In silico variants of an antibody against a PRC-barrel domain protein

The target is a PRC-barrel domain-containing protein from Haloarculaceae.

Target sequence: MSQVLANELADKRVLTTDGQEIGTLYSITADLDSGALDTLIVETDRHEVYGIESNANGRVSLPADTLEAISEHVVITPPE

Starting antibody, heavy chain then light chain, each numbered sequentially: VH: QVQLVESGGGVVQPGGSLRLSCAASGFTFSDYFMHWVRQVPGKGLEWVAIIHAKGDGKYYADSVQGRFTISRDNSKKTLFLRMNSLRAEDTAVYYCAKDIHPGGYMDYWGQGTLVTVSS VL: DIQMTQSPSTLSASVGDRVTITCRASQGILIALAWYQQKPGKAPKLLIYKASTLQSGVPSRFSGSGSGTEFTLTITSLQPEDFATYYCQQTWAKPTFGQGTKVEIK

Co-folded model of the target and the binder:
């Protein structure tokens, strides 16, 4: 039940704070009870992002605590 | 202008091996994930394998895991499928397909090459 | 593996008809779904990706909708060239295809 934001934020570019392009945002999920963000799902051509492997189709599921900012771009930092 | 041309199909006995090739042109081959998909004549489509753009991720359908190996040579713009321990149920037309981007959607397909596994 | 089930298996329609094909996933796949058209003797052609995004060069009479587990391909005015078999395909996990829907023109 944590998939509530599909398509509304889709296709935004995903960048690191030092400007490396990771890919595009596929979806963000949230905990419906608390409203806290849970997971960023990112389409990437990288084998891994922050040590987390992409799947067969090039999607990586990042903890929401990697999220730094959302504007025209999604900015991420390494997870804790 | 995107072209994908499969080759290497043929008739082989059960337990045999084949190596399929797919020559790519008209796009930057090294930027895209690539797929193999097969189709038994008169039947539906079955995804076989995917390889990531740099060749550092390889994934297979359960039906071929451990018997087939996907690989690529980005300098030669060529995709490969090495098929070992072939079975009658591997008889199919084998297509190579270009991923549209990472995402698993196949926007361009080759003409296919027929593999027949029979005694 | 995620199973994809299409209905109907075969569909007869006339030129100009509105045609609807459904595809059901065995688990939630968000919008990770494509539709392909295949004519006899030819490779499949991508029509729609991300459930509803029309591929370049595909006529606007084709549309896709749905999310989660249930998806629909619609042809709003069937043309003679639309006689073909249509496949859905999920890409949430290792790709899998539906069994296909053959559209026959009456």
């Amino acid at each position: 039940m944590s998939q509530v934001l599909a398509n509304e934020l889709a296709d935004k570019r995903v960048l690191t704070t030092d400007g490396q392009e990771i890919g595009t945002l596929y979806s963000i999920t949230a905990d419906l009870d608390s409203g806290a963000l849970d997971t960023l799902i990112v389409e990437t051509d990288r084998h891994e992002v922050y040590g987390i492997e992409s799947n067969a189709n090039g999607r990586v599921s990042l903890p929401a605590d990697t999220l730094e900012a959302i504007s025209e771009h999604v900015v991420i930092t390494p997870p804790e | 202008q995107v072209q994908l041309v499969e080759s290497g199909g043929g008739v082989v006995q059960p337990g045999g091996s084949l190596r399929l090739s797919c020559a790519a042109s008209g796009f930057t081959f090294s930027d895209y994930f690539m797929h193999w998909v097969r189709q038994v004549p008169g039947k539906g489509l079955e995804w076989v394998a995917i390889i990531h753009a740099k060749g550092d991720g390889k994934y297979y359908a359960d039906s071929v895991q451990g018997r087939f190996t996907i690989s690529r040579d980005n300098s030669k713009k060529t995709l490969f499928l090495r098929m070992n321990s072939l079975r009658a149920e591997d008889t199919a037309v084998y297509y190579c397909a270009k991923d549209i981007h990472p995402g698993g959607y196949m926007d361009y397909w080759g003409q296919g090459t027929l593999v027949t596994v029979s005694s | 593996d995620i199973q994809m089930t299409q209905s109907p298996s075969t569909l007869s329609a006339s030129v100009g008809d509105r045609v609807t094909i459904t595809c059901r996933a065995s688990q939630g796949i968000l919008i990770a779904l494509a539709w392909y058209q295949q004519k006899p003797g030819k490779a499949p052609k991508l029509l729609i990706y991300k459930a509803s995004t029309l591929q370049s060069g595909v006529p606007s009479r084709f549309s896709g909708s749905g999310s989660g587990t249930e998806f629909t391909l619609t042809i709003t005015s069937l043309q003679p060239e639309d006689f073909a078999t249509y496949y859905c395909q999920q890409t949430w996990a290792k790709p899998t295809f539906g069994q296909g829907t053959k559209v026959e023109i009456k």

Every structure and every binding outcome described here was computed from predicted complexes; nothing was measured in a laboratory.

1. The modeled complex suggests that heavy Ile50Phe, versus the starting template, greatly loosened binding to the target. Heavy Ile50 sits in CDR-H2, where its compact greasy side chain rested against target Ala56. With Phe50 the model gave no pose clear enough to read contacts from, so the loss can't be traced to a particular one. A likely reason is size: the phenylalanine ring is bulkier than isoleucine and may not have fitted against this small alanine. The template kept Ile50.

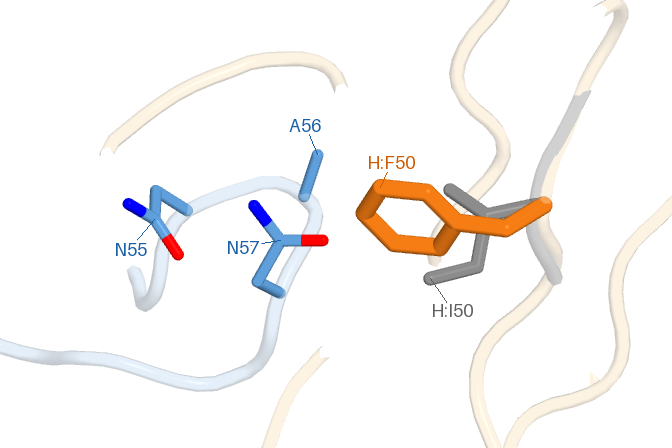
Heavy Ile50Phe laid onto the earlier design's pose, with the old side chain in gray, the new one in orange and target Asn55, Ala56 and Asn57 in blue. Only one of the repeated predictions is pictured each time, with dashes for its possible hydrogen bonds; the description keeps to bonds found in a majority of the models.

2. Now, when it comes to light Ile31Pro, predicted binding to the target stayed about where it was. Light Ile31 belongs to CDR-L1 and lay at the rim of the interface, making only slight contact with target Tyr26. Pro31 touched the same tyrosine just as lightly. Both side chains are nonpolar, and a position that contributes so little probably has little to lose. The template was left unchanged, with Ile31 in place.

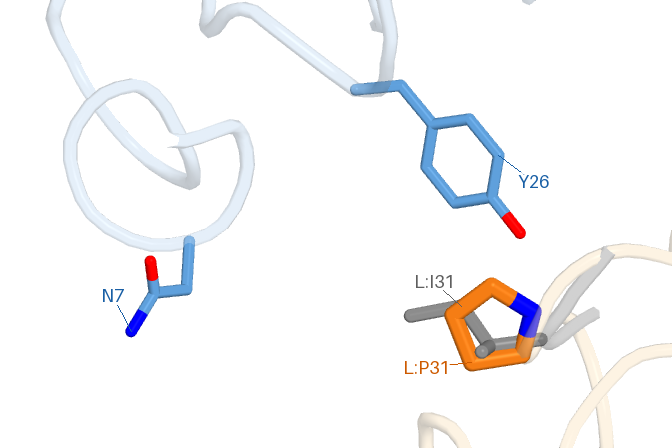
Light Ile31Pro, shown with target Asn7 and Tyr26.

3. Entry type: variant. Change: heavy Pro102Val. Verdict: stabilizing for binding, by prediction. Heavy Pro102 is in CDR-H3, and it packed against target Thr44 and Asp45. Val102 held both contacts and reached target Glu43 as well. Elsewhere, the backbone hydrogen bond from light Trp92 to target Asn55 disappeared. The broader contact made by valine, another small nonpolar side chain, may have outweighed that loss. Val102 was carried forward into the template.

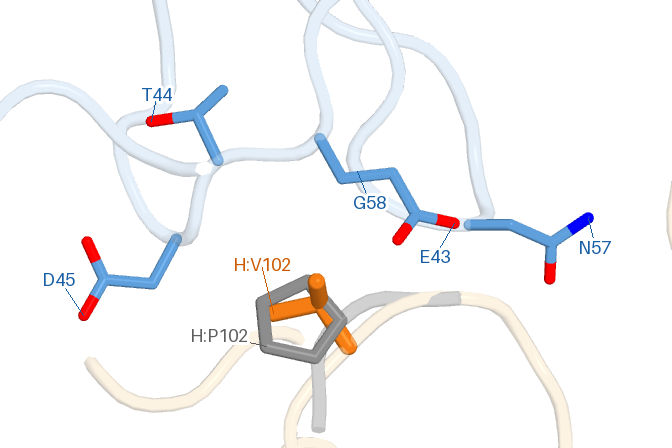
Heavy Pro102Val, shown with target Glu43, Thr44, Asp45, Asn57 and Gly58.

4. The modeled complex suggests that heavy Phe33Asp, versus the updated template, greatly loosened binding to the target. Heavy Phe33, in CDR-H1, laid its aromatic ring against target Asp45, Asn57 and Gly58. The Asp33 model was too uncertain to show which contacts, if any, survived. Aspartate is small and negatively charged, so it can't replace the broad face of a ring, and it would have stood near target Asp45, which carries the same charge. Either feature could have contributed. Phe33 stayed in the template.

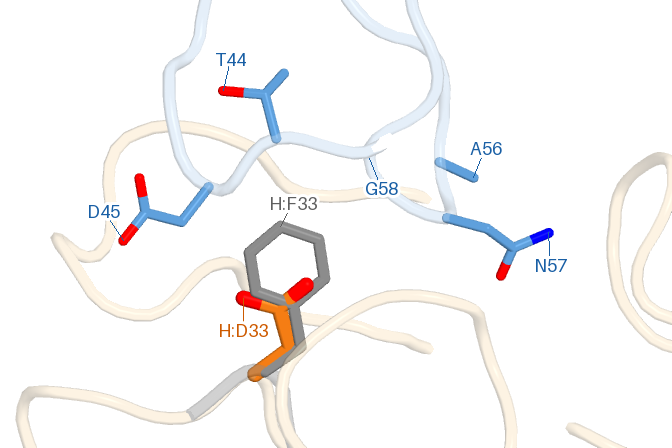
Heavy Phe33Asp laid onto the earlier design's pose, with target Thr44, Asp45, Ala56, Asn57 and Gly58.

5. Now, when it comes to heavy Gly103Ala, predicted binding to the target got far worse. Heavy Gly103 is in CDR-H3, next to the valine adopted earlier. Having no side chain, it worked through its backbone, which hydrogen-bonded to the backbone of target Asn57 and also to target Arg59. The Ala103 model offered no reliable pose, so the fate of those bonds is unknown. Alanine adds only a methyl group, but even that may have been too much where the two chains run so close. Gly103 was retained.

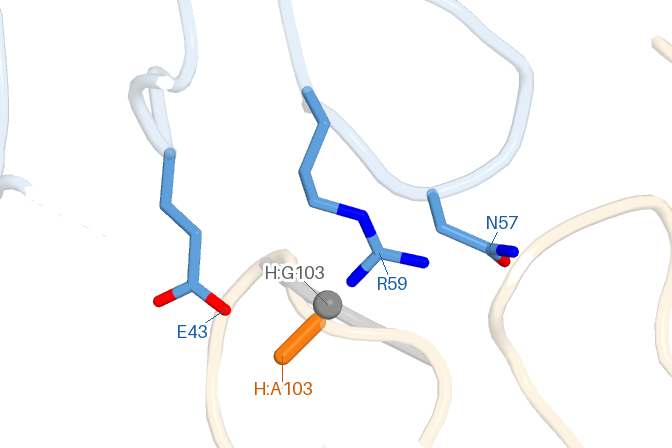
Heavy Gly103Ala, shown with target Glu43, Asn57 and Arg59.

6. Entry type: variant. Change: heavy Phe33Trp. Verdict: strongly destabilizing for binding, by prediction. This CDR-H1 position was the one where Phe33 covered target Asp45, Asn57 and Gly58. Trp33 is also aromatic, yet its complex could not be modeled with confidence, and no contacts can be compared. Since aromatic character was preserved, the larger size of tryptophan is the more plausible difficulty. The template went on with Phe33.

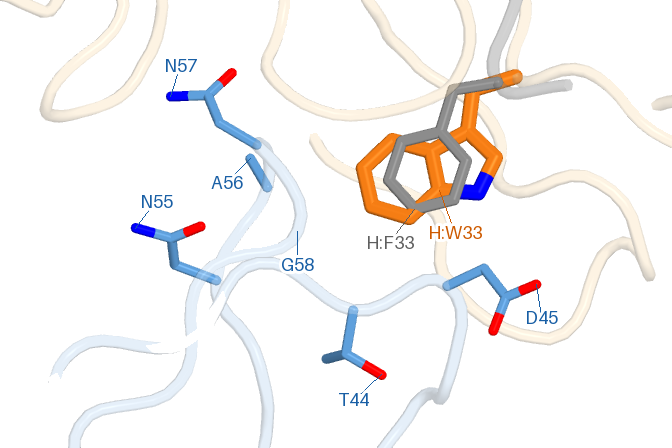
Heavy Phe33Trp, shown with target Thr44, Asp45, Asn55, Ala56, Asn57 and Gly58.

7. The modeled complex suggests that light Pro95Asn, versus the template, tightened binding to the target. Light Pro95, in CDR-L3, made only marginal contact with target Asn57. Asn95 formed a hydrogen bond to that residue, a polar partner for a polar partner, which may explain part of the gain. Other contacts shifted too. Heavy Ile50 now packed on Asn57, light Trp92 regained its backbone hydrogen bond to target Asn55, and light Thr91 exchanged a hydrogen bond to Asn57 for one to target Arg59. Asn95 joined Val102 in the template.

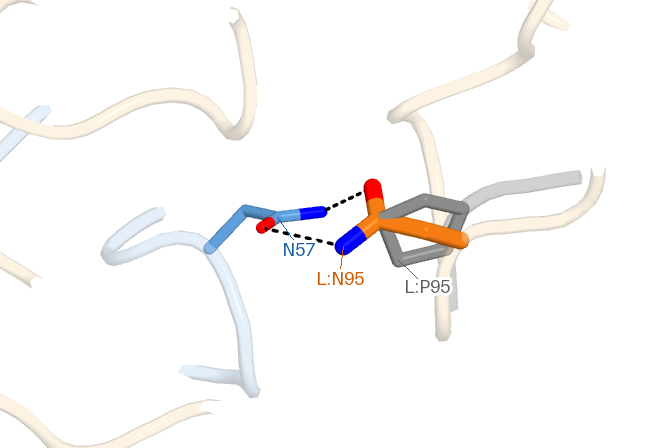
Light Pro95Asn, shown with target Asn57.

8. Now, when it comes to heavy Gly57Tyr, predicted binding to the target got worse. Heavy Gly57, in CDR-H2, scarcely met target His47, whereas Tyr57 packed squarely on it. That contact came at a price. Neighboring heavy Asp56 lost both its packing and its backbone hydrogen bond to His47, and heavy Tyr59 lost its hydrogen bond to the backbone of target Ser54. The bulky newcomer seems to have displaced contacts that already worked. Gly57 remained in the template.

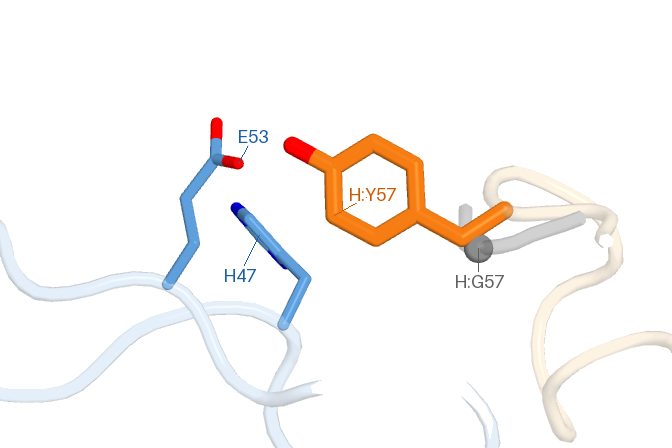
Heavy Gly57Tyr, shown with target His47 and Glu53.

9. Entry type: variant. Change: heavy Phe33Leu. Verdict: destabilizing for binding, by prediction. Here the CDR-H1 aromatic ring gave way to a smaller, still nonpolar side chain. Phe33 had covered target Asp45, Asn57 and Gly58, but Leu33 kept only the contact with Asn57. Leucine suits a greasy surface well enough, yet it lacks the reach and flat face of phenylalanine, which probably accounts for the lost coverage. Phe33 was kept.

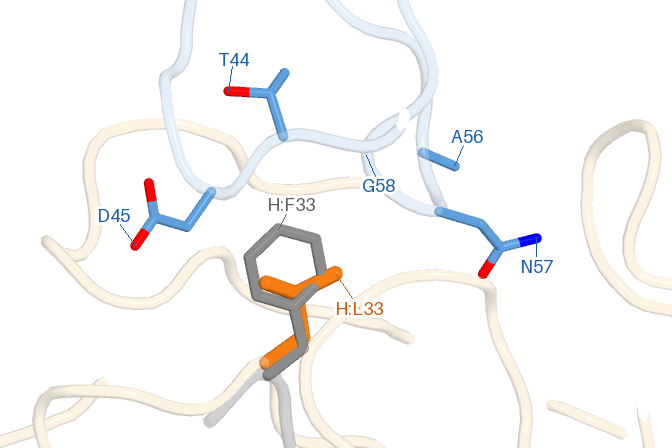
Heavy Phe33Leu, shown with target Thr44, Asp45, Ala56, Asn57 and Gly58.

10. The modeled complex suggests that light Ala32Val, versus the template, loosened binding to the target. Light Ala32, in CDR-L1, contributed a hydrogen bond from its backbone to target Tyr26. Val32 packed its larger side chain on Tyr26 and target Arg59, but the backbone hydrogen bond was gone. The extra bulk may have pushed the loop out of position for that bond, and the new nonpolar contact did not appear to make up for it. Ala32 stayed.

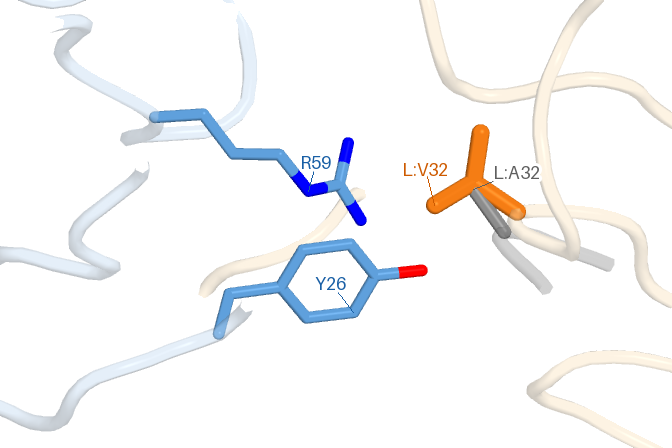
Light Ala32Val, shown with target Tyr26 and Arg59.

11. Now, when it comes to heavy Tyr59Gln, predicted binding to the target got worse. Heavy Tyr59, in CDR-H2, did two jobs: its side chain hydrogen-bonded to the backbone of target Ser54, and it packed on target Asn55 and Ala56. Gln59 kept only the packing on Ala56. Glutamine can hydrogen-bond in principle, but it has no aromatic ring, and in this model it restored neither the bond nor the wider contact. Tyr59 was retained.

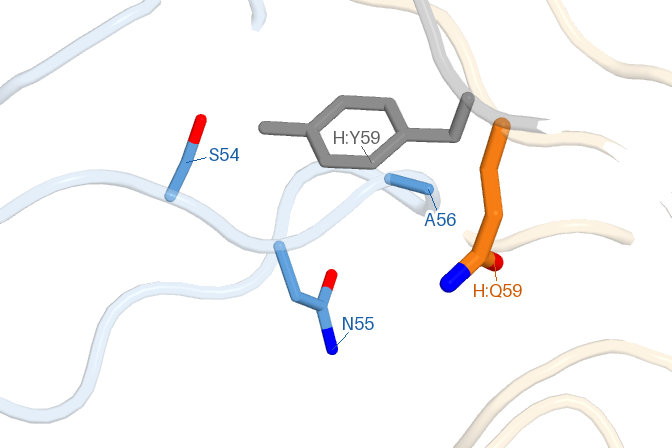
Heavy Tyr59Gln, shown with target Ser54, Asn55 and Ala56.

12. Entry type: variant. Change: heavy Gly104Ser. Verdict: destabilizing for binding, by prediction. Heavy Gly104, in CDR-H3, had only a faint contact with target Asn57. Ser104 made a hydrogen bond to it, which looks like an advantage in isolation. However, heavy Ile50 no longer packed on Asn57, and light Trp92 lost its backbone hydrogen bond to target Asn55. The added side chain may have disturbed the fit around Asn57, costing more than one new bond returned. The template kept Gly104.

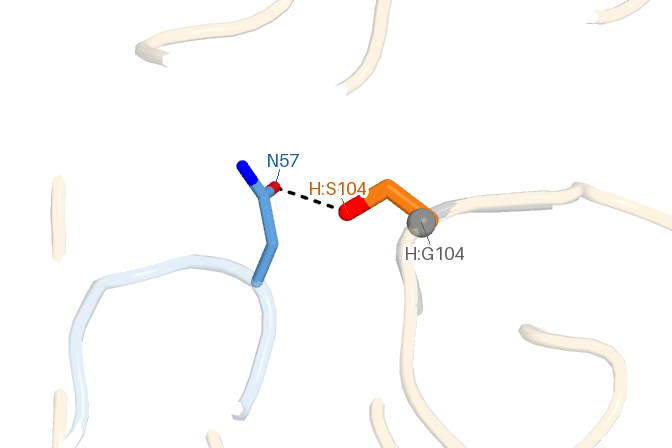
Heavy Gly104Ser, shown with target Asn57.

13. The modeled complex suggests that light Trp92Glu, versus the template, tightened binding to the target. Light Trp92, in CDR-L3, packed on target Ile41 and hydrogen-bonded through its backbone to target Asn55. Glu92 preserved the backbone bond but gave up the packing on Ile41, and it gained no listed contact in return. The contacts therefore don't explain the improvement. They show only that the tryptophan ring was not essential here in the model. Glu92 was carried forward, alongside Val102 and Asn95.

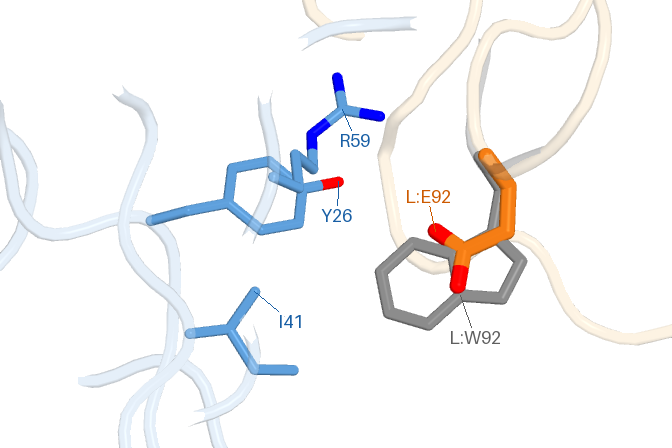
Light Trp92Glu, shown with target Tyr26, Ile41 and Arg59.

14. Now, when it comes to light Leu30Gln, predicted binding to the target stayed about the same. Light Leu30, in CDR-L1, packed on target Gln3 and Tyr26. Gln30 packed on target Val4 and Tyr26 and hydrogen-bonded to target Ser27, while light Glu92 gained a hydrogen bond to Tyr26. Against this, light Ala32 lost its backbone bond to Tyr26, and light Lys50 lost its salt bridge with target Glu43. Polar gains and losses may roughly have cancelled. The template kept Leu30.

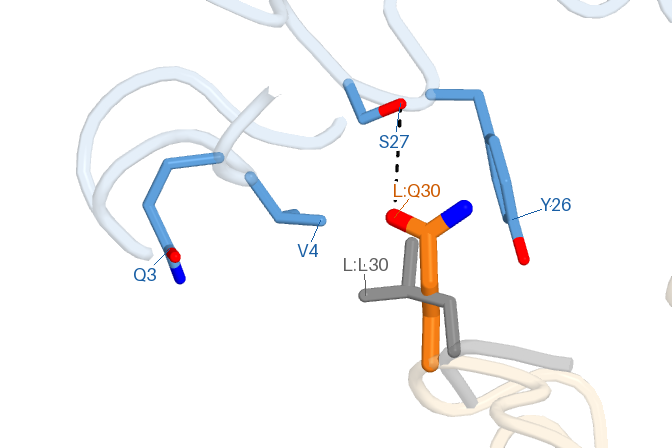
Light Leu30Gln, shown with target Gln3, Val4, Tyr26 and Ser27.

15. Entry type: variant. Change: light Asn95Lys. Verdict: destabilizing for binding, by prediction. At this CDR-L3 position, Asn95 hydrogen-bonded to target Asn57, and Lys95 did the same. Light Thr91 and Lys94 also gained bonds to Asn57. Yet heavy Ile50 lost its packing there, light Ala32 lost its backbone bond to target Tyr26, and light Thr91 lost its bond to target Arg59. Lysine is longer and positively charged, so it may have fitted this crowded spot less neatly. Asn95 stayed.

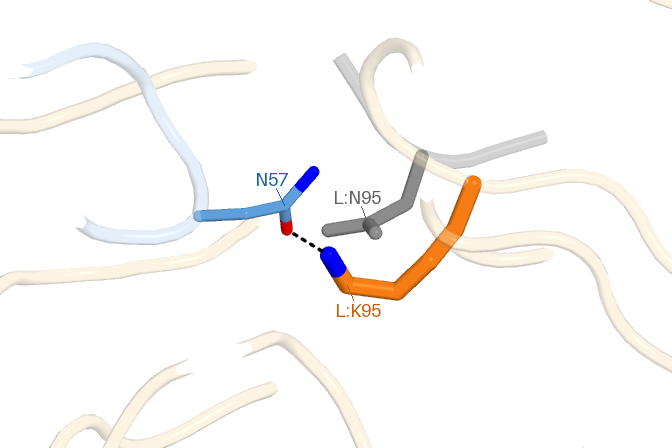
Light Asn95Lys, shown with target Asn57.

16. The modeled complex suggests that heavy Gly103Tyr, versus the template, greatly loosened binding to the target. Gly103 in CDR-H3 still held its backbone hydrogen bonds to target Asn57 and Arg59. Tyr103 lost both and packed on target Glu43 instead, a contact that heavy Val102 gave up. Heavy Ile50 also came away from Asn57. A large ring where there had been no side chain probably kept the loop from its close backbone approach. Gly103 was kept.

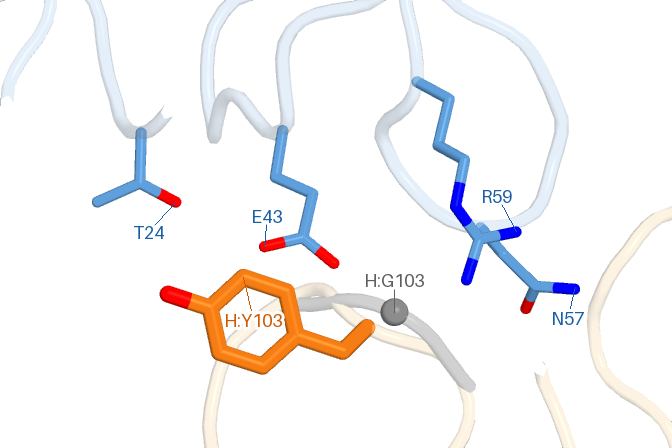
Heavy Gly103Tyr, shown with target Thr24, Glu43, Asn57 and Arg59.

17. Now, when it comes to heavy Ile50Phe, tried again on the updated template, predicted binding to the target got far worse. By this stage Ile50 in CDR-H2 packed on both target Ala56 and Asn57. Phe50 again produced no dependable pose, so its contacts can't be compared. The bulk of the ring remains the likeliest obstacle, and the changes made elsewhere in the antibody did not remove it. Ile50 stayed in the template.

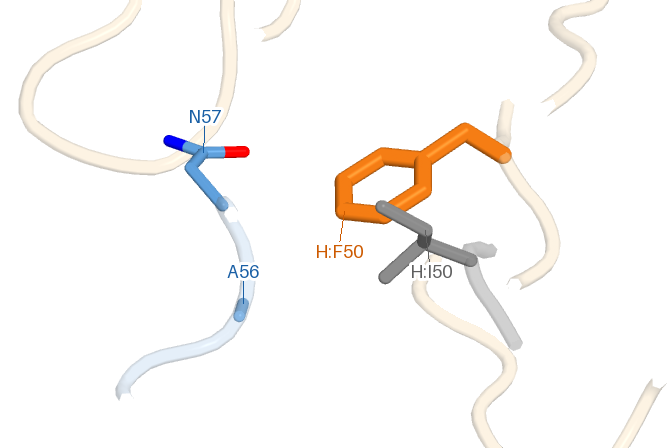
Heavy Ile50Phe on the updated template, shown with target Ala56 and Asn57.

The overall best design carried three substitutions: heavy Pro102Val, light Pro95Asn and light Trp92Glu. It was predicted to bind far better than the starting antibody, though its modeled interface earned only moderate confidence.

Final antibody, heavy chain then light chain: VH: QVQLVESGGGVVQPGGSLRLSCAASGFTFSDYFMHWVRQVPGKGLEWVAIIHAKGDGKYYADSVQGRFTISRDNSKKTLFLRMNSLRAEDTAVYYCAKDIHVGGYMDYWGQGTLVTVSS VL: DIQMTQSPSTLSASVGDRVTITCRASQGILIALAWYQQKPGKAPKLLIYKASTLQSGVPSRFSGSGSGTEFTLTITSLQPEDFATYYCQQTEAKNTFGQGTKVEIK

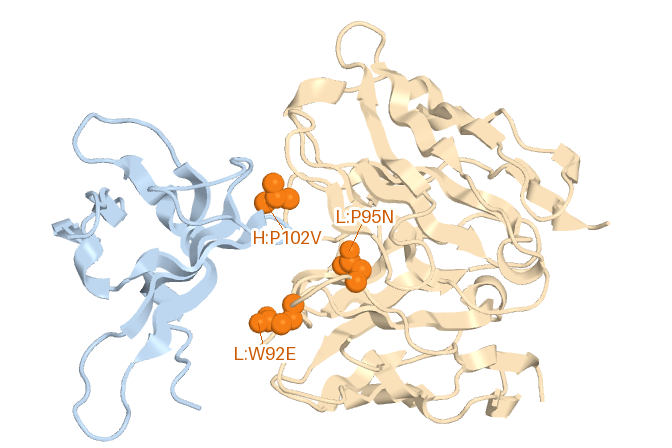
The whole final complex, with the target in pale blue, the antibody in pale orange and the side chains that differ from the start as orange spheres.

What this target wants from a binder

The predictions favor a close fit around the target's Asn55 to Arg59 stretch. Heavy position 33 wants phenylalanine: tryptophan, leucine and aspartate all fared worse, which points to an aromatic ring of limited size. Heavy 50 wants compact, nonpolar isoleucine, since phenylalanine failed on two templates. Heavy 59 favors tyrosine, which both packs and hydrogen-bonds.

Heavy 103 should stay glycine, because its backbone bonds to Asn57 and Arg59 accompanied the better predictions, and neither alanine nor tyrosine was tolerated. Glycine was also preferred at heavy 57 and 104, where added side chains made new contacts but cost others. At heavy 102, valine was favored over proline beside Glu43, Thr44 and Asp45.

On the light chain, alanine at 32 suits the backbone bond to Tyr26, and asparagine at 95 suits Asn57 better than proline or lysine did. Glutamate was favored over tryptophan at 92, for reasons the contacts leave open. Positions 30 and 31 tolerated the single change tried at each. Light Lys50 pairs with the acidic Asp11 and Glu43, but it was never varied, so its importance is untested.

Above all, the predictions advise against adding bulk where the chains already meet closely, and against judging a substitution by its own new contact alone. Several variants gained one and were still predicted to bind less well, as neighboring contacts fell away.